Engineer: The target is a MaoC-like domain-containing protein from Actinomycetota: MTNQIDGIDDLEGRVGQHLGYSDWHTITPEQVQKFAEATGDFQWIHLDEERAKSGPFGTTIAHGYLTLSLAPMCMAEAFVIAGDVKMGVNYGANKLRFTAPVPVGANVRMGATLKEVSRFDGGAQYTAELVFEIEGSERPACVAECIYRAYT

The starting minibinder is: GNEGFAALNDPEFWKKFKKFVKKLKKKYGDDSEKIAEEILEYLEENLDLSEDYAKKIERFIERYANKKYFYTDLAFGLYQGYDFDDPENFER

Folding the sequences together gives this model.
Amino acid sequence: MTNQIDGIDDLEGRVGQHLGYSDWHTITPEQVQKFAEATGDFQWIHLDEERAKSGPFGTTIAHGYLTLSLAPMCMAEAFVIAGDVKMGVNYGANKLRFTAPVPVGANVRMGATLKEVSRFDGGAQYTAELVFEIEGSERPACVAECIYRAYT
Amino acid sequence: GNEGFAALNDPEFWKKFKKFVKKLKKKYGDDSEKIAEEILEYLEENLDLSEDYAKKIERFIERYANKKYFYTDLAFGLYQGYDFDDPENFER
Repeated sequence: MTNQIDGIDDLEGRVGQHLGYSDWHTITPEQVQKFAEATGDFQWIHLDEERAKSGPFGTTIAHGYLTLSLAPMCMAEAFVIAGDVKMGVNYGANKLRFTAPVPVGANVRMGATLKEVSRFDGGAQYTAELVFEIEGSERPACVAECIYRAYT
Repeated sequence: GNEGFAALNDPEFWKKFKKFVKKLKKKYGDDSEKIAEEILEYLEENLDLSEDYAKKIERFIERYANKKYFYTDLAFGLYQGYDFDDPENFER
């Protein structure tokens, strides 16, 4: 299921194409608790099931940034850049929107669409649109345009 | 939002608001203008809305009251303090 991209030449030929999907991943209460502990964001909407029943979303929800933080795992499931590429780095993002709440317990996956590739001496920079989907919902959880660098 | 929105951090506000919106939808059905009027009045009684933000909320409700994700979008947008005129928040 992981799409293989055979180096930077192949990557350039895929501009405008969907690069694949990750697997579905359940957002567990344990993950949310660990993310709160790691980041210091202990807001009741993420952690307090009793209050959240009456809250704006009817259940606890994942942190928006937790959903985005799944991108490295999800990208590795969706595609791999092989050939002479030796490493990749997160370089930045052009935009990011959290567009729907992610109920704790929901299944989430990521799709990626290649938007742009720019070569430089020693590698390439590429931009991907990442769309995090919630199983059973037509509204995406998160949409981001992220910038990566692949080094040879 | 930071503009007098302390009620949004109170679960009792949301419990009452959700019930209120449900009753309005049942009572007024497809009358999005009446639904928008009633919801805005409720929000103005409970939140410190600027005139500009109130108008944006009203337009959003009039446009989306009959859509599948209406309540979730309204609740998420209020909680986040979204610009309700920005389609990138709601139409993707």

Analyst: All structures and binding outcomes here are computed predictions, not measurements.

Engineer: What does D52E do? The binder's Asp52, in helix 4, has no lasting contact with the target.

Analyst: The predicted effect is neutral, so the starting design remains the incumbent. Glu52 doesn't engage the target either, and a longer side chain with the same charge probably matters little there.

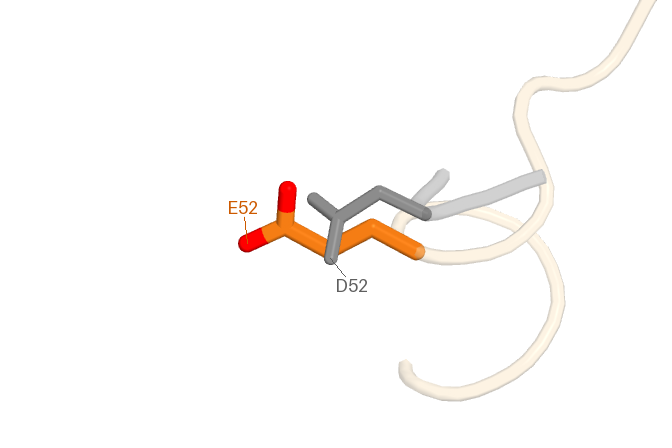
D52E, with no target residue near enough to draw; close-ups show old side chains in gray, new ones in orange and target residues in blue. Here and below, any dashes link polar atoms that lie close in one sampled model; the description keeps to bonds found in a majority of the models.

Engineer: And D73N+D86P? The binder's Asp73, in helix 5, forms a salt bridge with target Arg139, and its loop residue Asp86 forms one with target Arg97.

Analyst: This mutant is expected to hurt badly and is dropped. It cannot be placed reliably on the target, so its contacts are unknown. Removing two charges that pair with arginines is a plausible cause, though proline could also distort the loop.

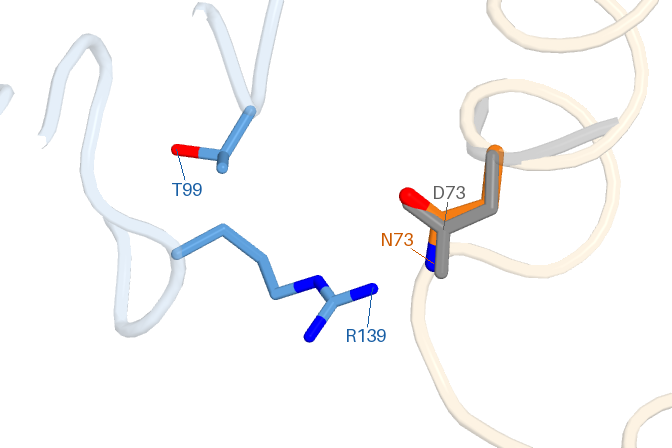
D73N overlaid on the earlier design's pose, with target Thr99 and Arg139.

Engineer: What about N89L+R92F, in the binder's C-terminal loop? Asn89 hydrogen-bonds to target Arg97, while Arg92 pairs with target Glu129 and rests against Pro140 and Val143.

Analyst: The pair is predicted to stabilize the complex, and this mutant becomes the incumbent. Leu89 lies against target Arg97 and makes a backbone hydrogen bond to Arg139. Phe92 gives up the salt bridge but covers target Thr99, Arg139, Pro140 and Val143. Nonpolar side chains may suit this surface, since even arginine has a hydrocarbon stem, but neither substitution can take the credit alone.

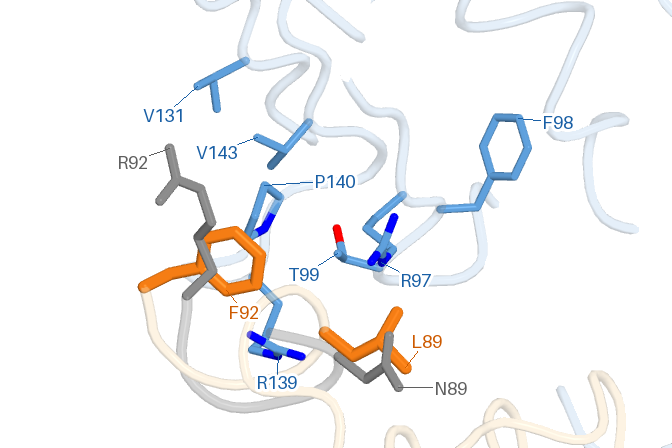
N89L+R92F among target Arg97, Thr99, Arg139, Pro140 and Val143.

Engineer: How does W14L+L89W fare? The binder's Trp14, in helix 2, touches target Gly55 and Pro56, and Leu89 has the contacts you just described.

Analyst: Its predicted effect is negative, so the incumbent stays. Leu14 reaches only Pro56, and Trp89 keeps Arg97 but loses the backbone bond to Arg139. The hydrogen bond from binder Asn9 to target Trp44 also goes. Leucine may be too small at one site, or tryptophan too bulky at the other.

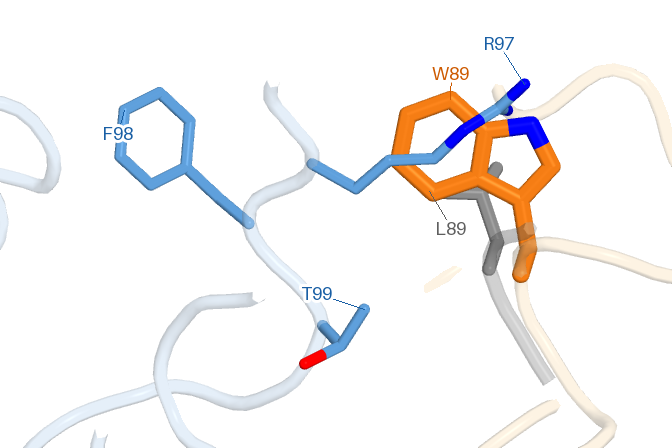
L89W beside target Arg97, Phe98 and Thr99.

Engineer: What happens with D86Y+E88D? In the binder's loop, Asp86 pairs with target Arg97, while Glu88 forms a salt bridge with target Lys95 and also touches Arg97.

Analyst: It is predicted to destabilize the complex severely and is not kept. Tyr86 finds no stable partner, and Asp88 only grazes Arg97. Binder Tyr69 also loses target Glu138, and binder Tyr79 loses target Phe57. The loop probably depends on acids reaching this basic patch, and both salt bridges are gone.

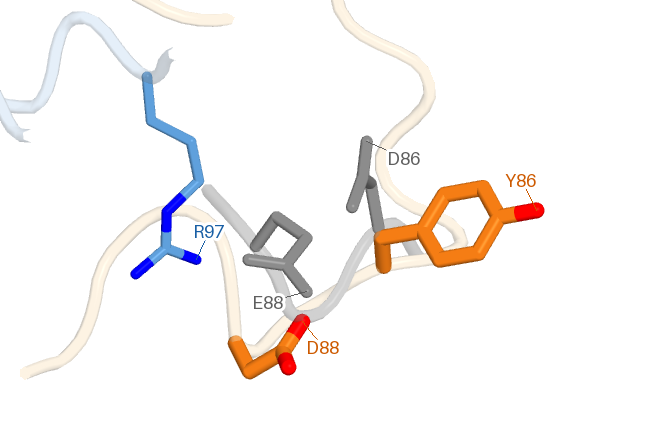
D86Y+E88D near target Arg97, with the old binder overlaid on the new pose.

Engineer: And A75M? The binder's Ala75, in helix 5, only brushes target Pro56 and Phe57.

Analyst: That is expected to help, and it joins the incumbent. Met75 settles against Pro56, probably filling space that alanine leaves empty. Binder Lys15 and Lys18 gain hydrogen bonds to the target backbone at Ser54 and Gly55, although a few other contacts lapse.

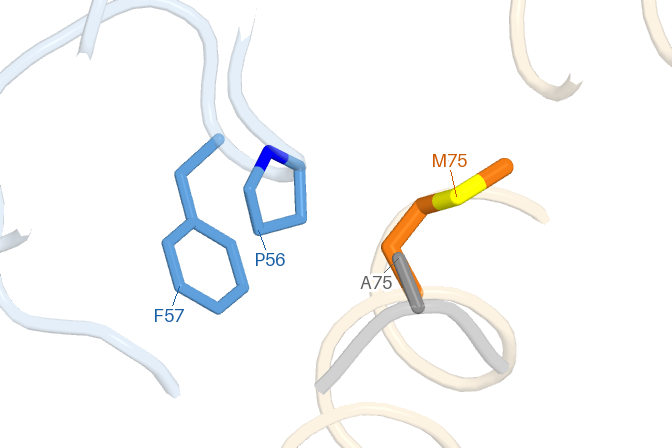
A75M next to target Pro56 and Phe57.

Engineer: What about K18H? The binder's Lys18, in helix 2, has that bond to target Gly55 and lies along Gly55 and Pro56.

Analyst: The predicted effect is negative, so lysine stays. His18 keeps the hydrogen bond and the Pro56 contact but no longer lies along Gly55, and binder Tyr79 loses Pro56. A flexible lysine may follow this target loop better than a ring does.

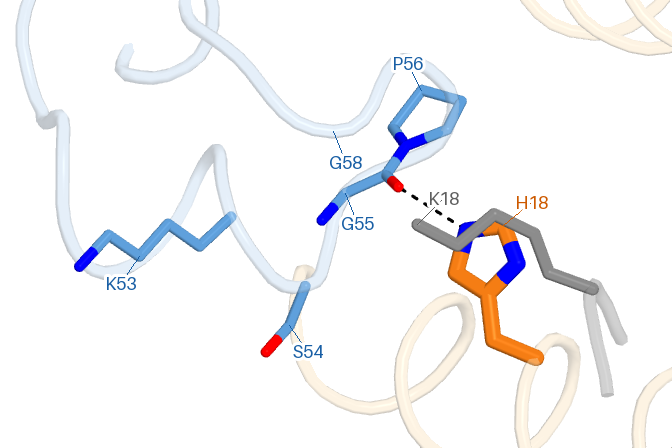
K18H by target Lys53, Ser54, Gly55 and Pro56.

Engineer: What does F92K do? The binder's terminal Phe92 now sits against target Thr99, Arg139 and Pro140.

Analyst: It is expected to hurt, and Phe92 is retained. Lys92 makes no persistent contact. Lysine lacks the ring's broad nonpolar face and may be repelled by Arg139, which fits the earlier gain when a mutant replaced arginine here.

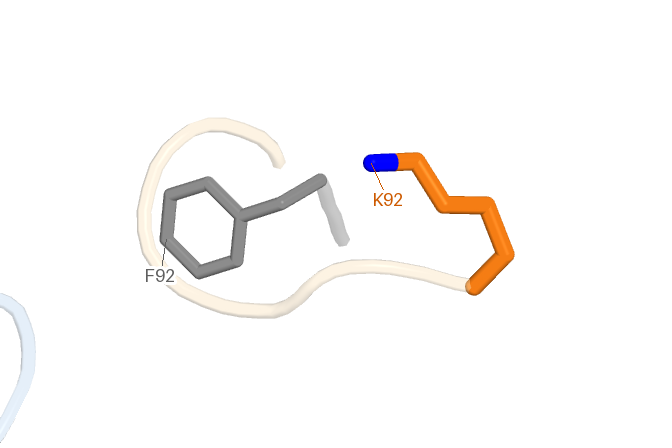
F92K with the old binder overlaid on the new pose and no target residue near enough to draw.

Engineer: How about L24A+F76Y? The binder's Leu24, in helix 2, has no regular target partner. Its Phe76, in helix 5, touches target Phe57, Phe98, Thr99, Ala100 and Pro101.

Analyst: No real change is predicted, and the incumbent stands. Ala24 stays out of the interface, and Tyr76 meets the same residues as phenylalanine. The shared ring probably does the work, with room for a hydroxyl.

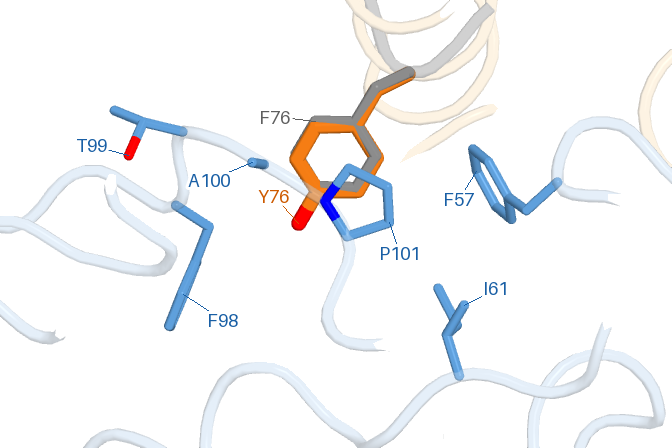
F76Y among target Phe57, Phe98, Thr99, Ala100 and Pro101.

Engineer: And Y69K+Y82N, both in binder loops? Tyr69 rests on target Glu138 and Arg139 and hydrogen-bonds to the Glu138 backbone. Tyr82 bonds to the backbone of target Phe98.

Analyst: The predicted effect is strongly negative, so both tyrosines stay. Lys69 still touches Arg139 but puts a positive charge beside it, and Asn82 has no lasting contact. Charge repulsion and the loss of both tyrosine bonds could each contribute, and a new bond from binder Gln80 to Phe98 apparently cannot compensate.

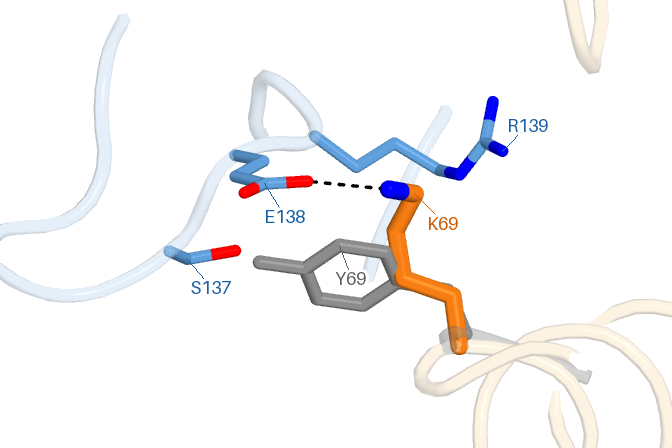
Y69K beside target Ser137, Glu138 and Arg139.

Engineer: What happens with F76Y+E88D? The binder's Phe76 sits between target Phe57 and the stretch from Phe98 to Pro101, and its Glu88 pairs with target Lys95.

Analyst: This is expected neither to help nor to hurt, and it is not adopted. Tyr76 again keeps the ring's contacts, while Asp88 forms salt bridges with target Lys95 and Arg97. The shorter acid can apparently serve, which casts suspicion on D86Y in the D86Y+E88D mutant, though the surrounding sequences differ.

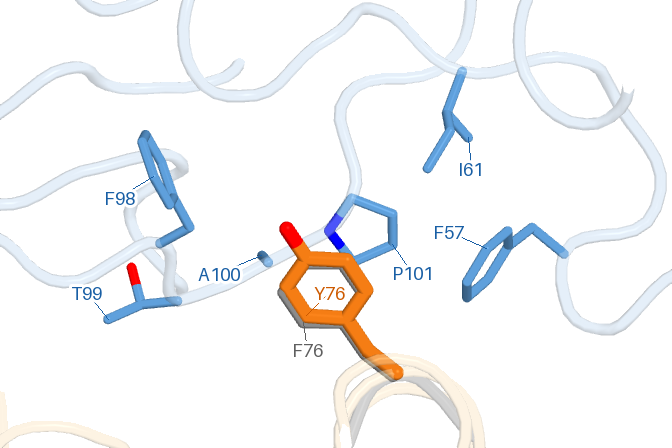
F76Y with target Phe57, Ile61 and Phe98 through Pro101.

Engineer: How does E88H+F90H fare? In the binder's loop, Glu88 has its salt bridge to target Lys95, and the Phe90 backbone hydrogen-bonds to target Arg139.

Analyst: A large destabilization of the complex is predicted, so the incumbent holds. His88 only skims target Arg97 and Thr99, and His90 disengages. Binder Tyr82 and Leu89 lose their partners too, despite new hydrogen bonds from binder Gln80 and Phe92. The loop seems to shift, perhaps partly because mostly neutral histidine cannot replace an acid.

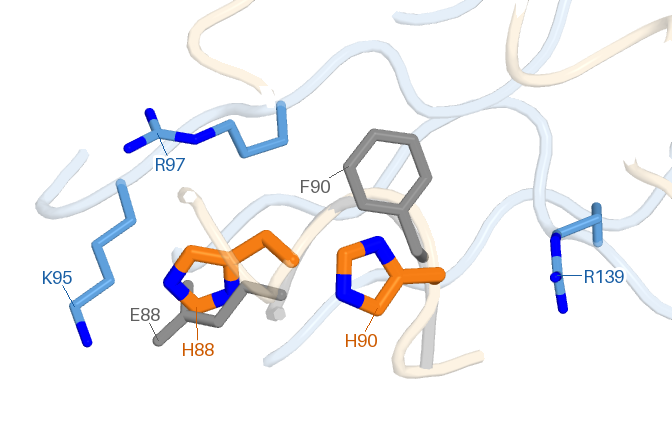
E88H+F90H near target Lys95, Arg97 and Arg139.

Engineer: What about K25L+Y79M? The binder's Lys25, in helix 2, makes no sustained target contact. Its Tyr79, in helix 5, touches target Ile45, Pro56 and Phe57.

Analyst: The predicted effect is positive, and both substitutions enter the incumbent. Met79 nestles against Ile45 and Phe57, while Leu25 stays off the target. Binder Trp14 also trades target Gly55 for Trp44. Flexible methionine may fit this hydrophobic patch better, or leucine may steady the binder's helix, but this mutant cannot separate the two.

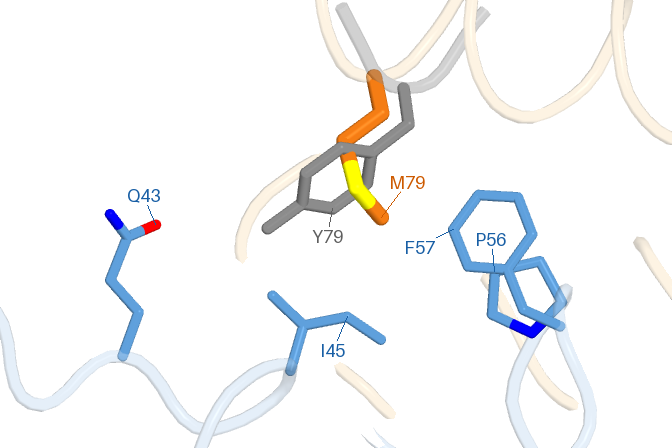
Y79M among target Gln43, Ile45, Pro56 and Phe57.

Engineer: And F90W+F92Q? The binder's Phe90 bonds through its backbone to target Arg139, and its Phe92 covers target Thr99, Arg139 and Pro140.

Analyst: Together they are expected to hurt, so neither is kept. Trp90 preserves the backbone bond, but Gln92 touches only Pro140. As with F92K, a polar side chain seems a poor replacement for the ring, though Trp90 may share the blame.

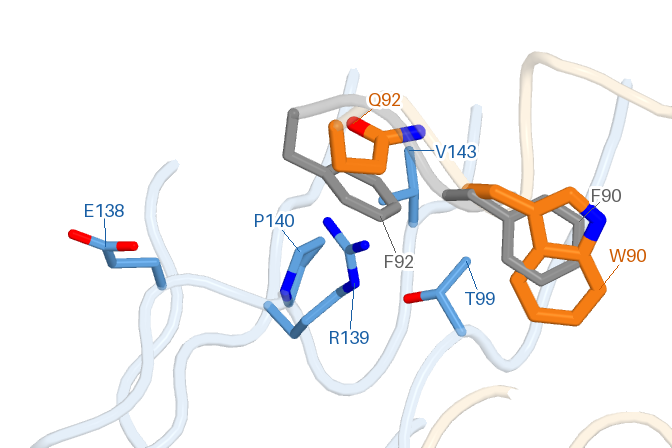
F90W+F92Q with target Thr99, Glu138, Arg139, Pro140 and Val143.

Engineer: What does P11M do? The binder's Pro11, in helix 2, leans on target Trp44 and Arg51.

Analyst: It is predicted to destabilize the complex, and proline stays. Met11 touches the same residues, and only binder Lys18's packing against target Gly55 is lost, so the contacts explain little. Proline's rigidity may help shape the start of the helix.

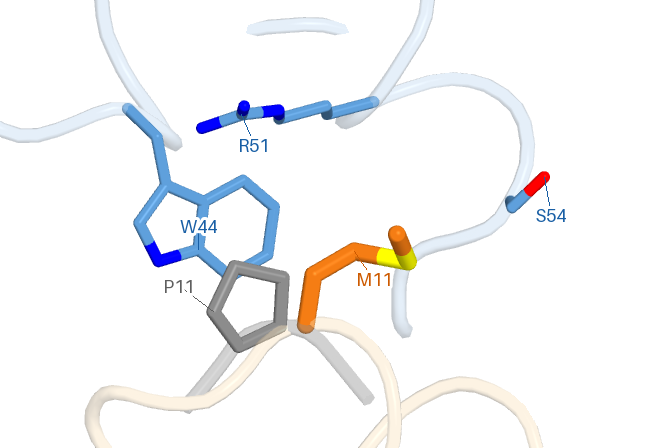
P11M beside target Trp44, Arg51 and Ser54.

Engineer: How about L89K? In the binder's loop, Leu89 lies against target Arg97.

Analyst: Here the predicted effect is negative, leaving the incumbent in place. Lys89 touches target Thr99 instead, possibly pushed away by Arg97's like charge. Binder Tyr82 loses its bond to target Phe98, and binder Phe90 and Phe92 both lose target Arg139.

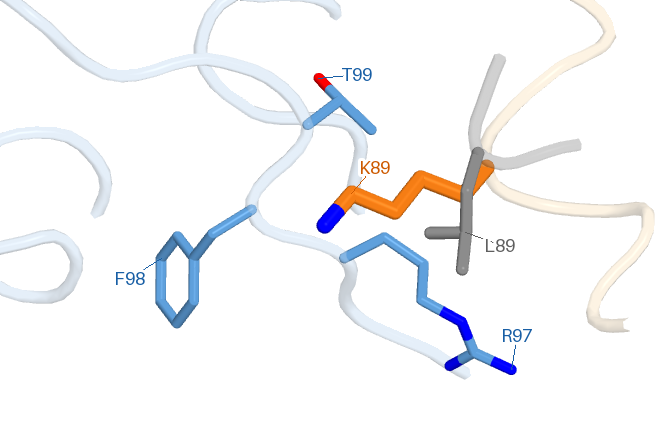
L89K near target Arg97, Phe98 and Thr99.

Engineer: Which design is best overall?

Analyst: The one carrying K25L+A75M+Y79M+N89L+R92F. Its interface is modelled with confidence, and the predicted effect relative to the start is strongly positive. Its sequence is: GNEGFAALNDPEFWKKFKKFVKKLLKKYGDDSEKIAEEILEYLEENLDLSEDYAKKIERFIERYANKKYFYTDLMFGLMQGYDFDDPELFEF

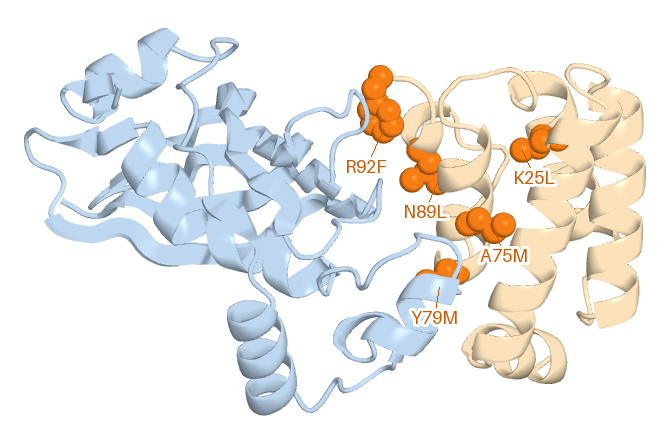
The whole final complex, with the target in pale blue, the binder in pale orange and side chains that differ from the start as orange spheres.

Engineer: What does this target want from a binder?

Analyst: The predictions favor a nonpolar face on helix 5: an aromatic ring at 76 against target Phe57 and Phe98 through Pro101, Met75 over target Pro56, and possibly Met79 against target Ile45. On helix 2, they favor keeping Pro11, Trp14 and Lys18, which meet target Trp44 and the region around Gly55.

At the target's basic residues, they favor binder Asp73 opposite Arg139 and an acid at 88 opposite Lys95. Binder Asp86 also seems worth keeping, although its salt bridge is absent from the final model. Alongside these, the preferred binder has Leu89 and Phe92 for nonpolar contact, and Tyr69, Tyr82 and the Phe90 backbone for hydrogen bonds.

They disfavor lysine at 89 or 92, near the target's arginines. On evidence from paired substitutions only, they also disfavor lysine at 69, glutamine at 92 and removing the interface acids.